# Side-chain replacements in a nanobody against a GIY-YIG protein

The target is a bacterial GIY-YIG domain-containing protein.

Target sequence: MGGNINWSVYIIEASDHSYYTGITTDVERRFEQHKSGPLGAKFFNGRTPLKVIYREDGHTRSTASKREIEIKKLTRLQKKAFLASHAGD

Starting nanobody, numbered sequentially rather than by an antibody scheme: DVQLVESGGGLVQAGGSLRLSCAASGFTFRFYIMYWGRQAPGKGREWVSGINMDSSHIAYASSVKGRFTISRDNAKNTLYLQMNNLKPEDTALYYCARGRSIFGPFKYWGQGTQVTVSS

A model of the two together, with the target as the first chain:
């Protein structure tokens, strides 16, 4: 039961070196929204988004949502190891 | 080096069962979505089943749902496919792959294990 495959899962490293996980249909546009203006996530109140350090393209909305939840369950240390593992892709 | 090594294929009569294994090495297996695909003679690759990191999200192609069961053992770095009630149309080279989405696309895959189902 699929839908359009134009969704992405992404992780942003913030100015305090914390990690933000989200989903969107346009990673570049969403990053700019987090960086400035009224449409960014509350996570970035007091934090600056530095860089998109991870992305997974080709998701449906449903698969992106499930993947987002899965990644959010990781502790910060596990997320760092996850990111290091995927850096060679 | 990333390696995926499939095993457990063979010749089996229709109605029979096989259990495929995929041994993974060279990467942190538990952090990847895994799936099985197959390729019948003269046909393109077909996605068969996918499973997320902790097995909480599993999907199957309609042609195998109810007959095949995907599972994984993250402690053993191994992916499995239990195939029951096999049919001649299940005859194919079966391969495992890793990816970032349950439905693909995949980036790495093994050489495969042949399953041949006789009538």
């Amino acid at each position: 039961m699929g839908g359009n495959i134009n969704w992405s899962v992404y992780i942003i490293e913030a100015s305090d070196h914390s990690y933000y996980t989200g989903i969107t249909t346009d990673v570049e546009r969403r990053f700019e929204q987090h960086k400035s203006g009224p449409l960014g996530a509350k996570f970035f109140n007091g934090r600056t988004p530095l860089k998109v350090i991870y992305r997974e393209d080709g998701h449906t909305r449903s698969t992106a949502s499930k993947r987002e939840i899965e990644i959010k369950k990781l502790t910060r240390l596990q997320k760092k190891a996850f990111l290091a593992s995927h850096a060679g892709d | 080096d990333v390696q995926l090594v499939e095993s457990g294929g063979g010749l089996v009569q229709a109605g029979g069962s096989l259990r495929l294994s995929c041994a993974a090495s060279g990467f942190t297996f538990r952090f990847y979505i895994m799936y099985w695909g197959r390729q019948a003679p003269g046909k393109g690759r077909e996605w068969v089943s996918g499973i997320n990191m902790d097995s909480s999200h599993i999907a199957y192609a309609s042609s195998v749902k109810g007959r095949f069961t995907i599972s994984r053992d993250n402690a053993k770095n191994t992916l499995y496919l239990q195939m029951n009630n096999l049919k001649p149309e299940d005859t194919a080279l079966y391969y495992c792959a890793r990816g970032r989405s349950i439905f693909g696309p995949f980036k790495y895959w093994g050489q495969g294990t042949q399953v041949t189902v006789s009538s």

Every structure and binding outcome here comes from prediction, with nothing measured.

## Design 1

With p.Ile33Ser + p.His57Val, predicted affinity rises. In CDR1, Ile33 rests against target Arg67, which serine only grazes. In CDR2, valine gives up histidine's hydrogen bond to target Lys66 but still packs there, plausibly suiting the lysine's aliphatic stem. Binder Asp54 also gains packing and a backbone hydrogen bond with target Glu70. Either replacement could be responsible, and both pass into the new parent.

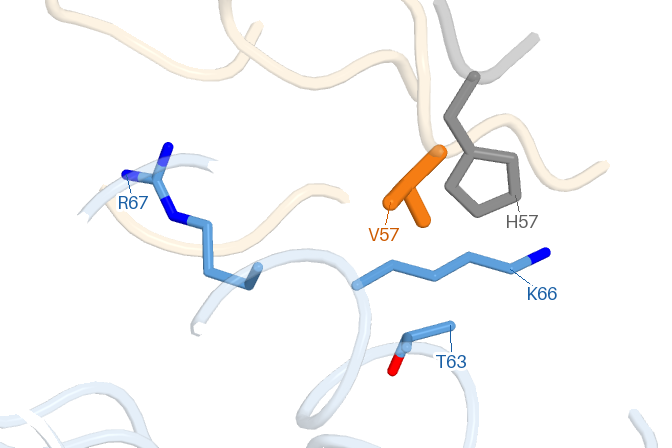
p.His57Val beside target Thr63, Lys66 and Arg67, with the old side chain gray, the new one orange and target residues blue. Only one of the repeated predictions is pictured each time, with dashes for its possible hydrogen bonds; the text follows the consensus of the predictions, so the two can differ.

## Design 2

The replacement p.Met53Ile makes the nanobody far less likely to bind, by the model. The parent's CDR2 methionine lies against target Glu70, Leu74 and Phe82, and its backbone hydrogen-bonds to the glutamate. The variant cannot be placed reliably, so I can only infer that a shorter, branched side chain fits this largely hydrophobic patch poorly.

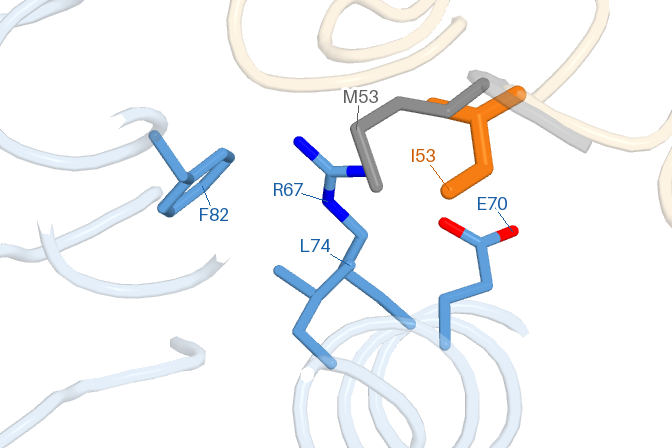
p.Met53Ile with target Arg67, Glu70, Leu74 and Phe82.

## Design 3

Predicted affinity falls sharply with p.Arg100Gln. This CDR3 arginine packs against target Tyr54, Glu56 and His86, hydrogen-bonds to the backbones of Arg55 and His86, and forms a salt bridge with Asp89. No dependable complex emerges with glutamine, which probably lacks the reach and charge to tie those residues together.

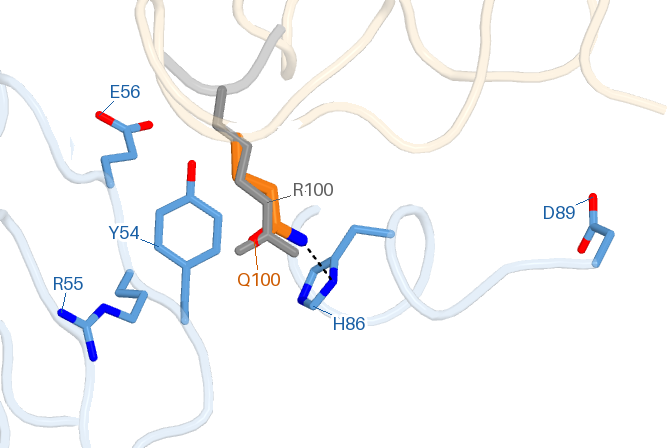
p.Arg100Gln among target Tyr54, Arg55, Glu56, His86 and Asp89.

## Design 4

The design carrying p.Asn52Ser + p.Phe103His is expected to be a much stronger binder, and it becomes the parent. In CDR2, serine keeps asparagine's hydrogen bond to target Glu70 with less bulk. In CDR3, histidine abandons phenylalanine's packing against target Met1 and Thr63 and just brushes Gly58. Binder Val57 now reaches target Arg67. CDR2 may be seating more comfortably, though these modest shifts hardly explain so large a gain.

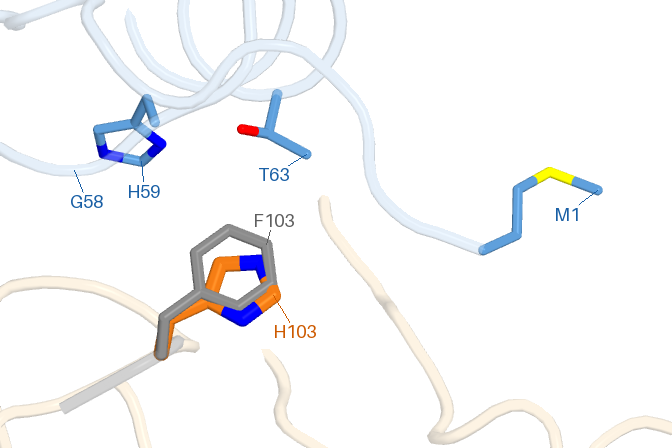
p.Phe103His near target Met1, Gly58, His59 and Thr63.

## Design 5

On its own, p.Asp54Ser raises predicted affinity. The CDR2 aspartate holds a negative charge close to target Glu70. Serine preserves the packing and backbone hydrogen bond there and adds a side-chain hydrogen bond. Trading repulsion for a donor seems to outweigh the loss of binder Met53's backbone bond to the same glutamate. This design is now the parent.

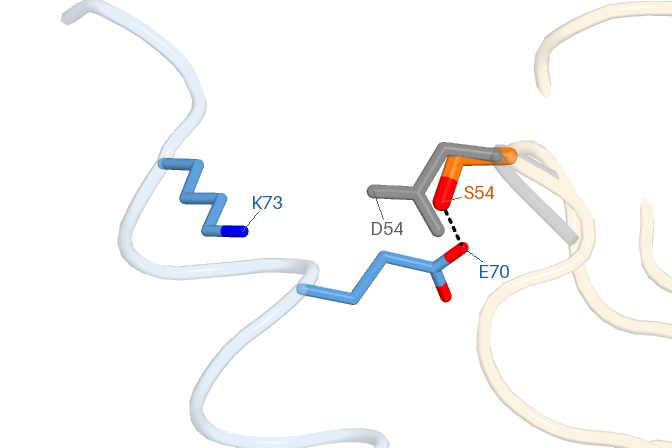
p.Asp54Ser beside target Glu70 and Lys73.

## Design 6

With p.Tyr32Lys + p.Val57Asp, the model makes binding much less likely. Both new residues form salt bridges, Lys32 in CDR1 with target Asp89 and binder Asp57 with target Lys66. However, valine's packing against target Thr63 and Arg67 disappears, and binder Arg100 and Lys107 lose their salt bridge and hydrogen bond, respectively, to Asp89. The new ion pairs apparently cannot repay what they displace.

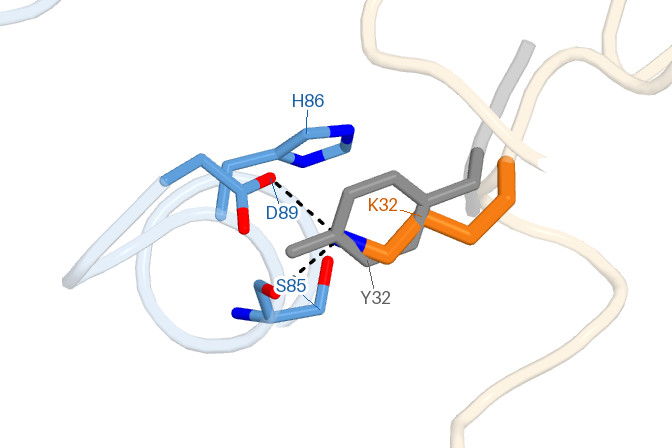
p.Tyr32Lys with target Ser85, His86 and Asp89.

## Design 7

A far weaker binder is expected from p.Met53Lys + p.Gly99Glu, and its pose is uncertain. The parent's Met53 contacts target Glu70, Ile71, Leu74 and Phe82, while Gly99 in CDR3 has no stable partner. Burying a lysine among hydrophobic residues could be costly, as could adding a side chain where the loop may need glycine's flexibility.

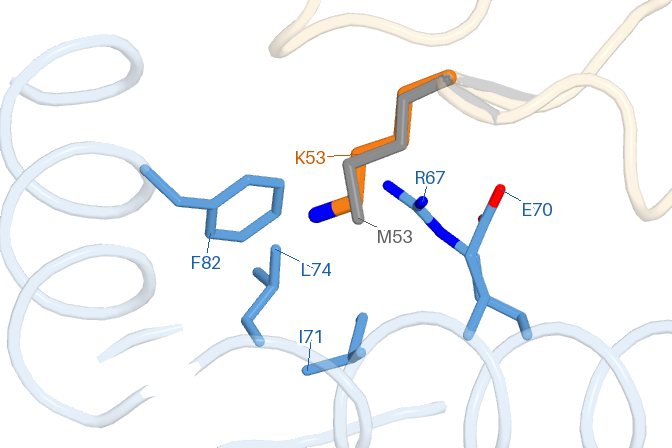
p.Met53Lys laid onto the parent's pose, with target Glu70, Ile71, Leu74 and Phe82.

## Design 8

Predicted affinity is essentially unchanged by p.Tyr32Thr, so the parent stays. Tyrosine hydrogen-bonds to the backbone of target Ser85 and leans on His86 and Asp89, whereas threonine only skims His86. New contacts may compensate: binder Trp47 and His103 meet target Met1, and His103 hydrogen-bonds to target Thr63. The tyrosine ring looks dispensable.

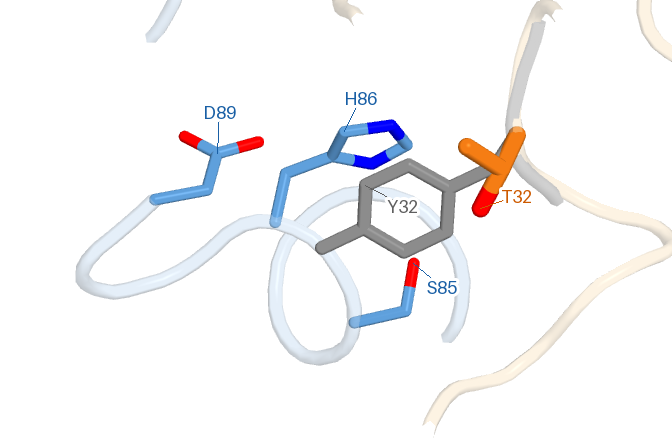
p.Tyr32Thr near target Ser85, His86 and Asp89.

## Design 9

Combining p.Ser33Asp + p.Arg98Ala sends predicted affinity steeply down. Where serine hardly reaches target Arg67, aspartate makes a salt bridge, but it also brings its charge close to target Glu70. In CDR3, alanine removes a marginal contact with target Asp89. Repulsion may be to blame, or Arg98 may help shape its loop; the pair cannot distinguish these.

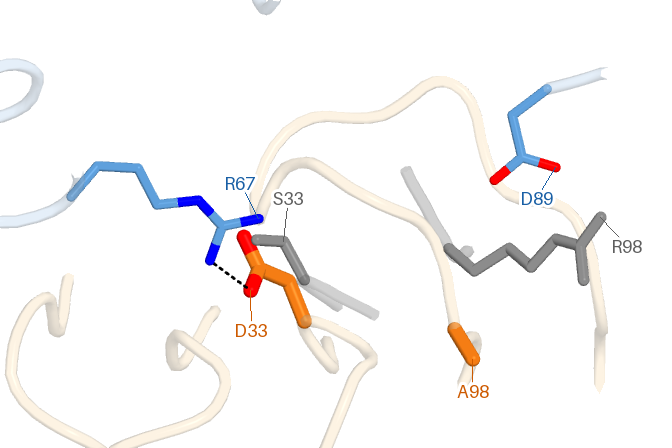
p.Ser33Asp + p.Arg98Ala with target Arg67 and Asp89.

## Design 10

The pair p.Val57Asp + p.His103Phe is expected to bind much more weakly. Binder Asp57 stays against target Thr63 and Lys66 but loses Arg67 and forms no salt bridge, while the restored phenylalanine returns to Thr63. Given design 6, I suspect the cost of partly burying a carboxylate, although neither design isolates it.

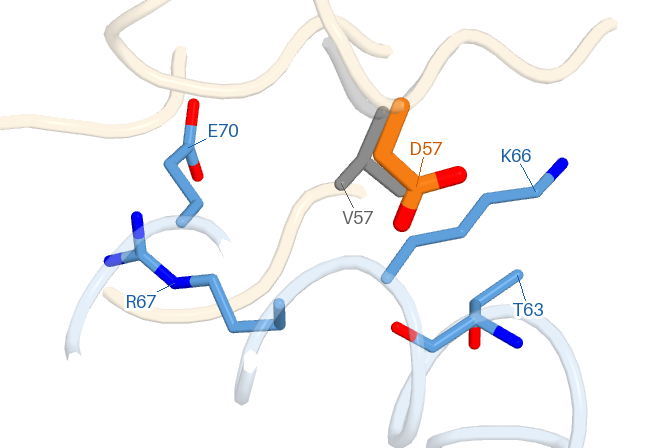
p.Val57Asp beside target Thr63, Lys66, Arg67 and Glu70.

## Design 11

After p.Ser33Ala + p.Ser54Gly, the nanobody is less likely to bind, by the model. Alanine loses a faint contact with target Arg67. Glycine keeps the backbone hydrogen bond to target Glu70 but forfeits serine's packing and hydroxyl bond. The backbones of binder Ser55 and Ser56 now bond to Glu70, seemingly without making up the difference.

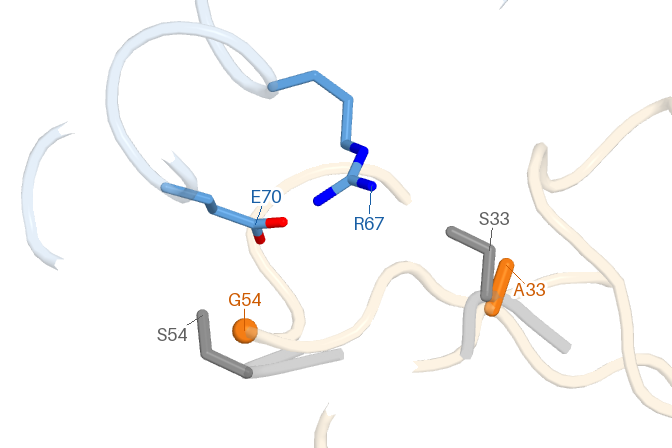
p.Ser33Ala + p.Ser54Gly with target Arg67 and Glu70.

## Design 12

With p.Tyr32Met + p.His103Phe, predicted affinity holds about level, and the parent is kept. Methionine lies against target Ser85 and His86 without tyrosine's hydrogen bond, and phenylalanine again meets target Thr63. The salt bridge to target Asp89 passes from binder Arg100 to Arg98. Tolerance of Phe103 here hints that Ser52 matters more in design 4, and binder Asp57 in design 10.

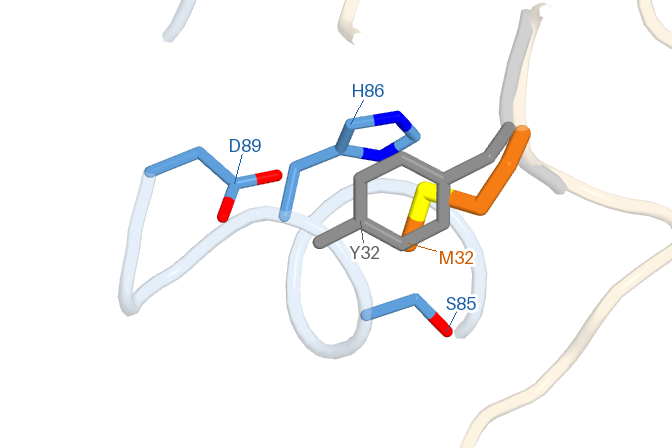
p.Tyr32Met beside target Ser85, His86 and Asp89.

## Design 13

Introducing p.Ile102Tyr lowers predicted affinity greatly. The CDR3 isoleucine scarcely meets target Thr63, whereas tyrosine packs against target Gly58, His59 and Thr63 and makes a main-chain hydrogen bond with target Asp57. Meanwhile, binder Tyr32, Met53 and Arg100 lose their packing with target Asp89, Ile71 and Glu56, respectively. Accommodating the ring may pull the nanobody off more valuable contacts.

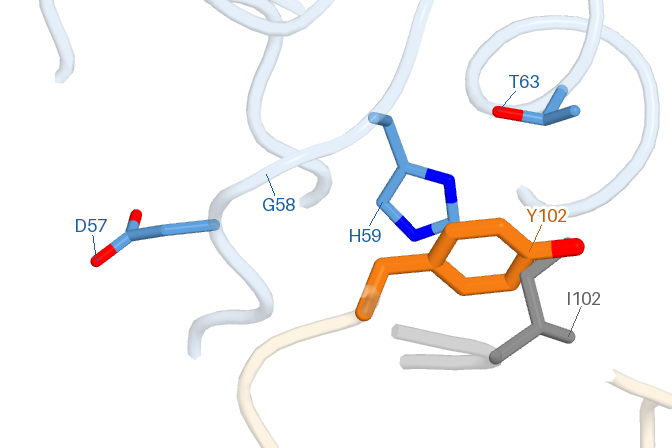
p.Ile102Tyr with the parent laid onto the new pose, near target Asp57, Gly58, His59 and Thr63.

## Design 14

By the model, p.Ser56Arg + p.Val57Gln is far less likely to bind. In the parent's CDR2, Ser56 hydrogen-bonds to target Glu70, and Val57 nestles against target Thr63, Lys66 and Arg67. The variant has no trustworthy pose. Longer side chains may crowd this helix, and its basic residues may repel the arginine.

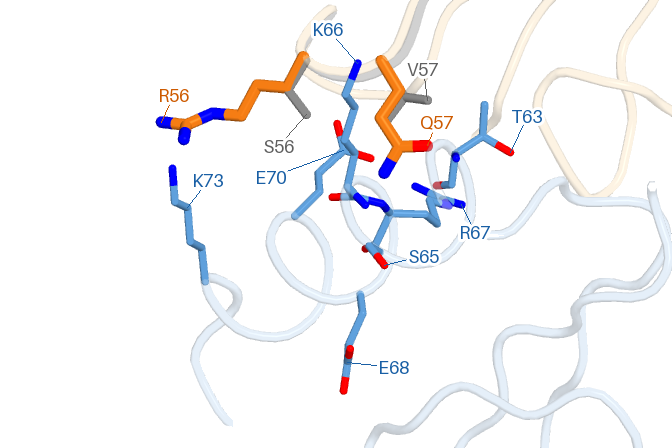
p.Ser56Arg + p.Val57Gln laid onto the parent's pose, with target Thr63, Lys66, Arg67, Glu70 and Lys73.

## Design 15

A much weaker binder is predicted for p.Arg100Phe. The parent's arginine spans target Tyr54, Arg55, Glu56 and Asp89, and its backbone hydrogen-bonds to target Arg67. Phenylalanine merely rests against target His86 and Asp89. Although binder Arg98 takes over the salt bridge, bulk appears to be no substitute for arginine's polar network.

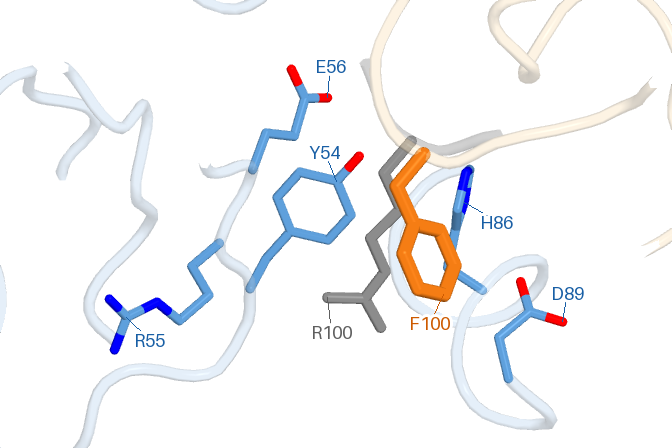
p.Arg100Phe among target Tyr54, Arg55, Glu56, His86 and Asp89.

## Design 16

Predicted affinity drops heavily with p.Ser52Lys + p.Ile102Met. The parent's Ser52 hydrogen-bonds to target Glu70, and Ile102 only brushes target Thr63. Lysine would complement the glutamate's charge but may be too long for the space. With no reliable complex and a second replacement present, that remains a guess.

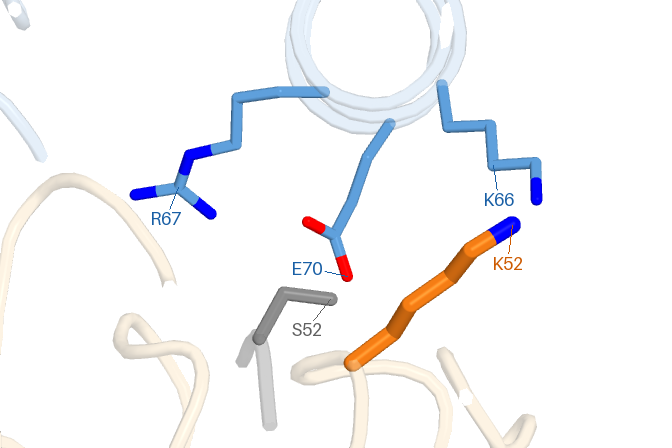
p.Ser52Lys near target Lys66, Arg67 and Glu70.

## Design 17

The combination p.Val57Thr + p.Phe106Arg is expected to be a far weaker binder. Threonine resembles valine in shape, yet keeps only target Thr63, losing Lys66 and Arg67. Position 106 in CDR3 has no steady target contact with either side chain. Added polarity at 57 may spoil the packing, or losing Phe106 may unsettle the loop from within.

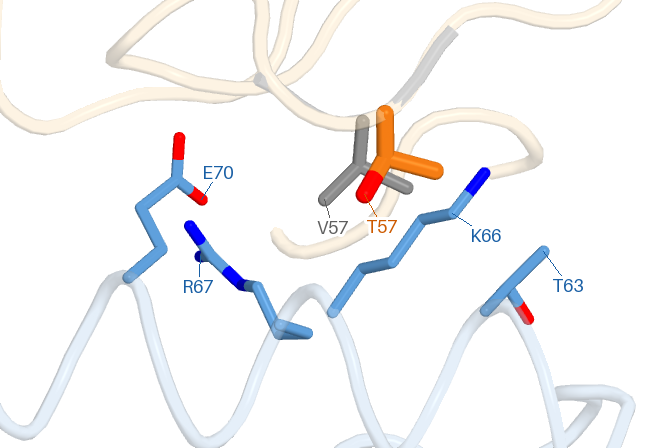
p.Val57Thr with target Thr63, Lys66, Arg67 and Glu70.

## Design 18

Binding becomes much less likely, by the model, with p.Ser33His + p.Val57Ile. Histidine presses on target Arg67 more than serine does, and isoleucine keeps all of valine's partners. Elsewhere, binder Phe31, Tyr32 and Met53 lose packing with target Ser85, Asp89 and Ile71, respectively. Extra bulk around Arg67 may shift the whole interface.

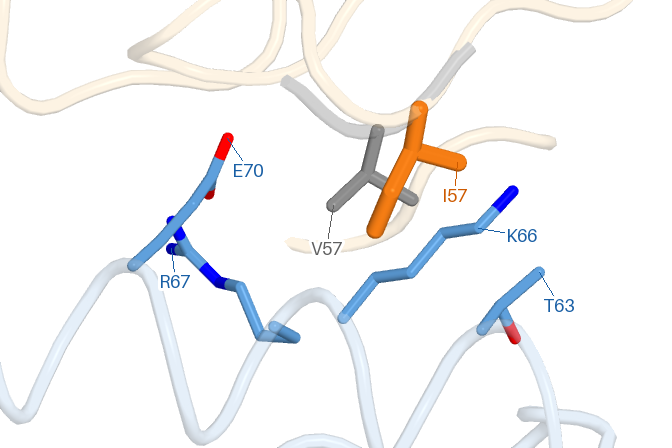
p.Val57Ile beside target Thr63, Lys66, Arg67 and Glu70.

## What the predictions favor

The best design overall is design 5, which carries p.Ile33Ser + p.Asn52Ser + p.Asp54Ser + p.His57Val + p.Phe103His. Its interface is confidently modelled, and its predicted affinity is far above that of the start.

Final sequence: DVQLVESGGGLVQAGGSLRLSCAASGFTFRFYSMYWGRQAPGKGREWVSGISMSSSVIAYASSVKGRFTISRDNAKNTLYLQMNNLKPEDTALYYCARGRSIHGPFKYWGQGTQVTVSS

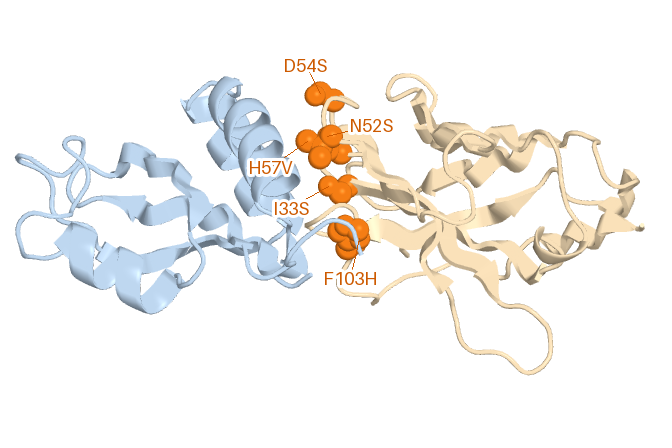
The whole final complex, target pale blue and binder pale orange, with side chains that differ from the start as orange spheres.

The predictions favor small, neutral hydrogen-bond donors around target Glu70, supplied by binder serines 52, 54 and 56. Between them, they favor nonpolar side chains: a flexible methionine at 53 for target Ile71, Leu74 and Phe82, and a compact valine at 57 for target Thr63, Lys66 and Arg67. In CDR3, arginine at 100 links the target's strand residues to Asp89, and neither glutamine nor phenylalanine can stand in.

Binder Phe31 covers target Ala81, Phe82 and Ser85, and binder Lys107 holds target Asp89, though neither is varied here. Binder positions 32 and 103 allow some latitude.

The predictions argue against acidic residues near target Glu70, branching or charge at binder 53, polarity at 57, and added bulk at 33, 52, 56 or 102, though much of this evidence comes from paired replacements. On this surface, a new salt bridge or aromatic contact seems to be worth little if it disturbs the fit of CDR2 and Arg100.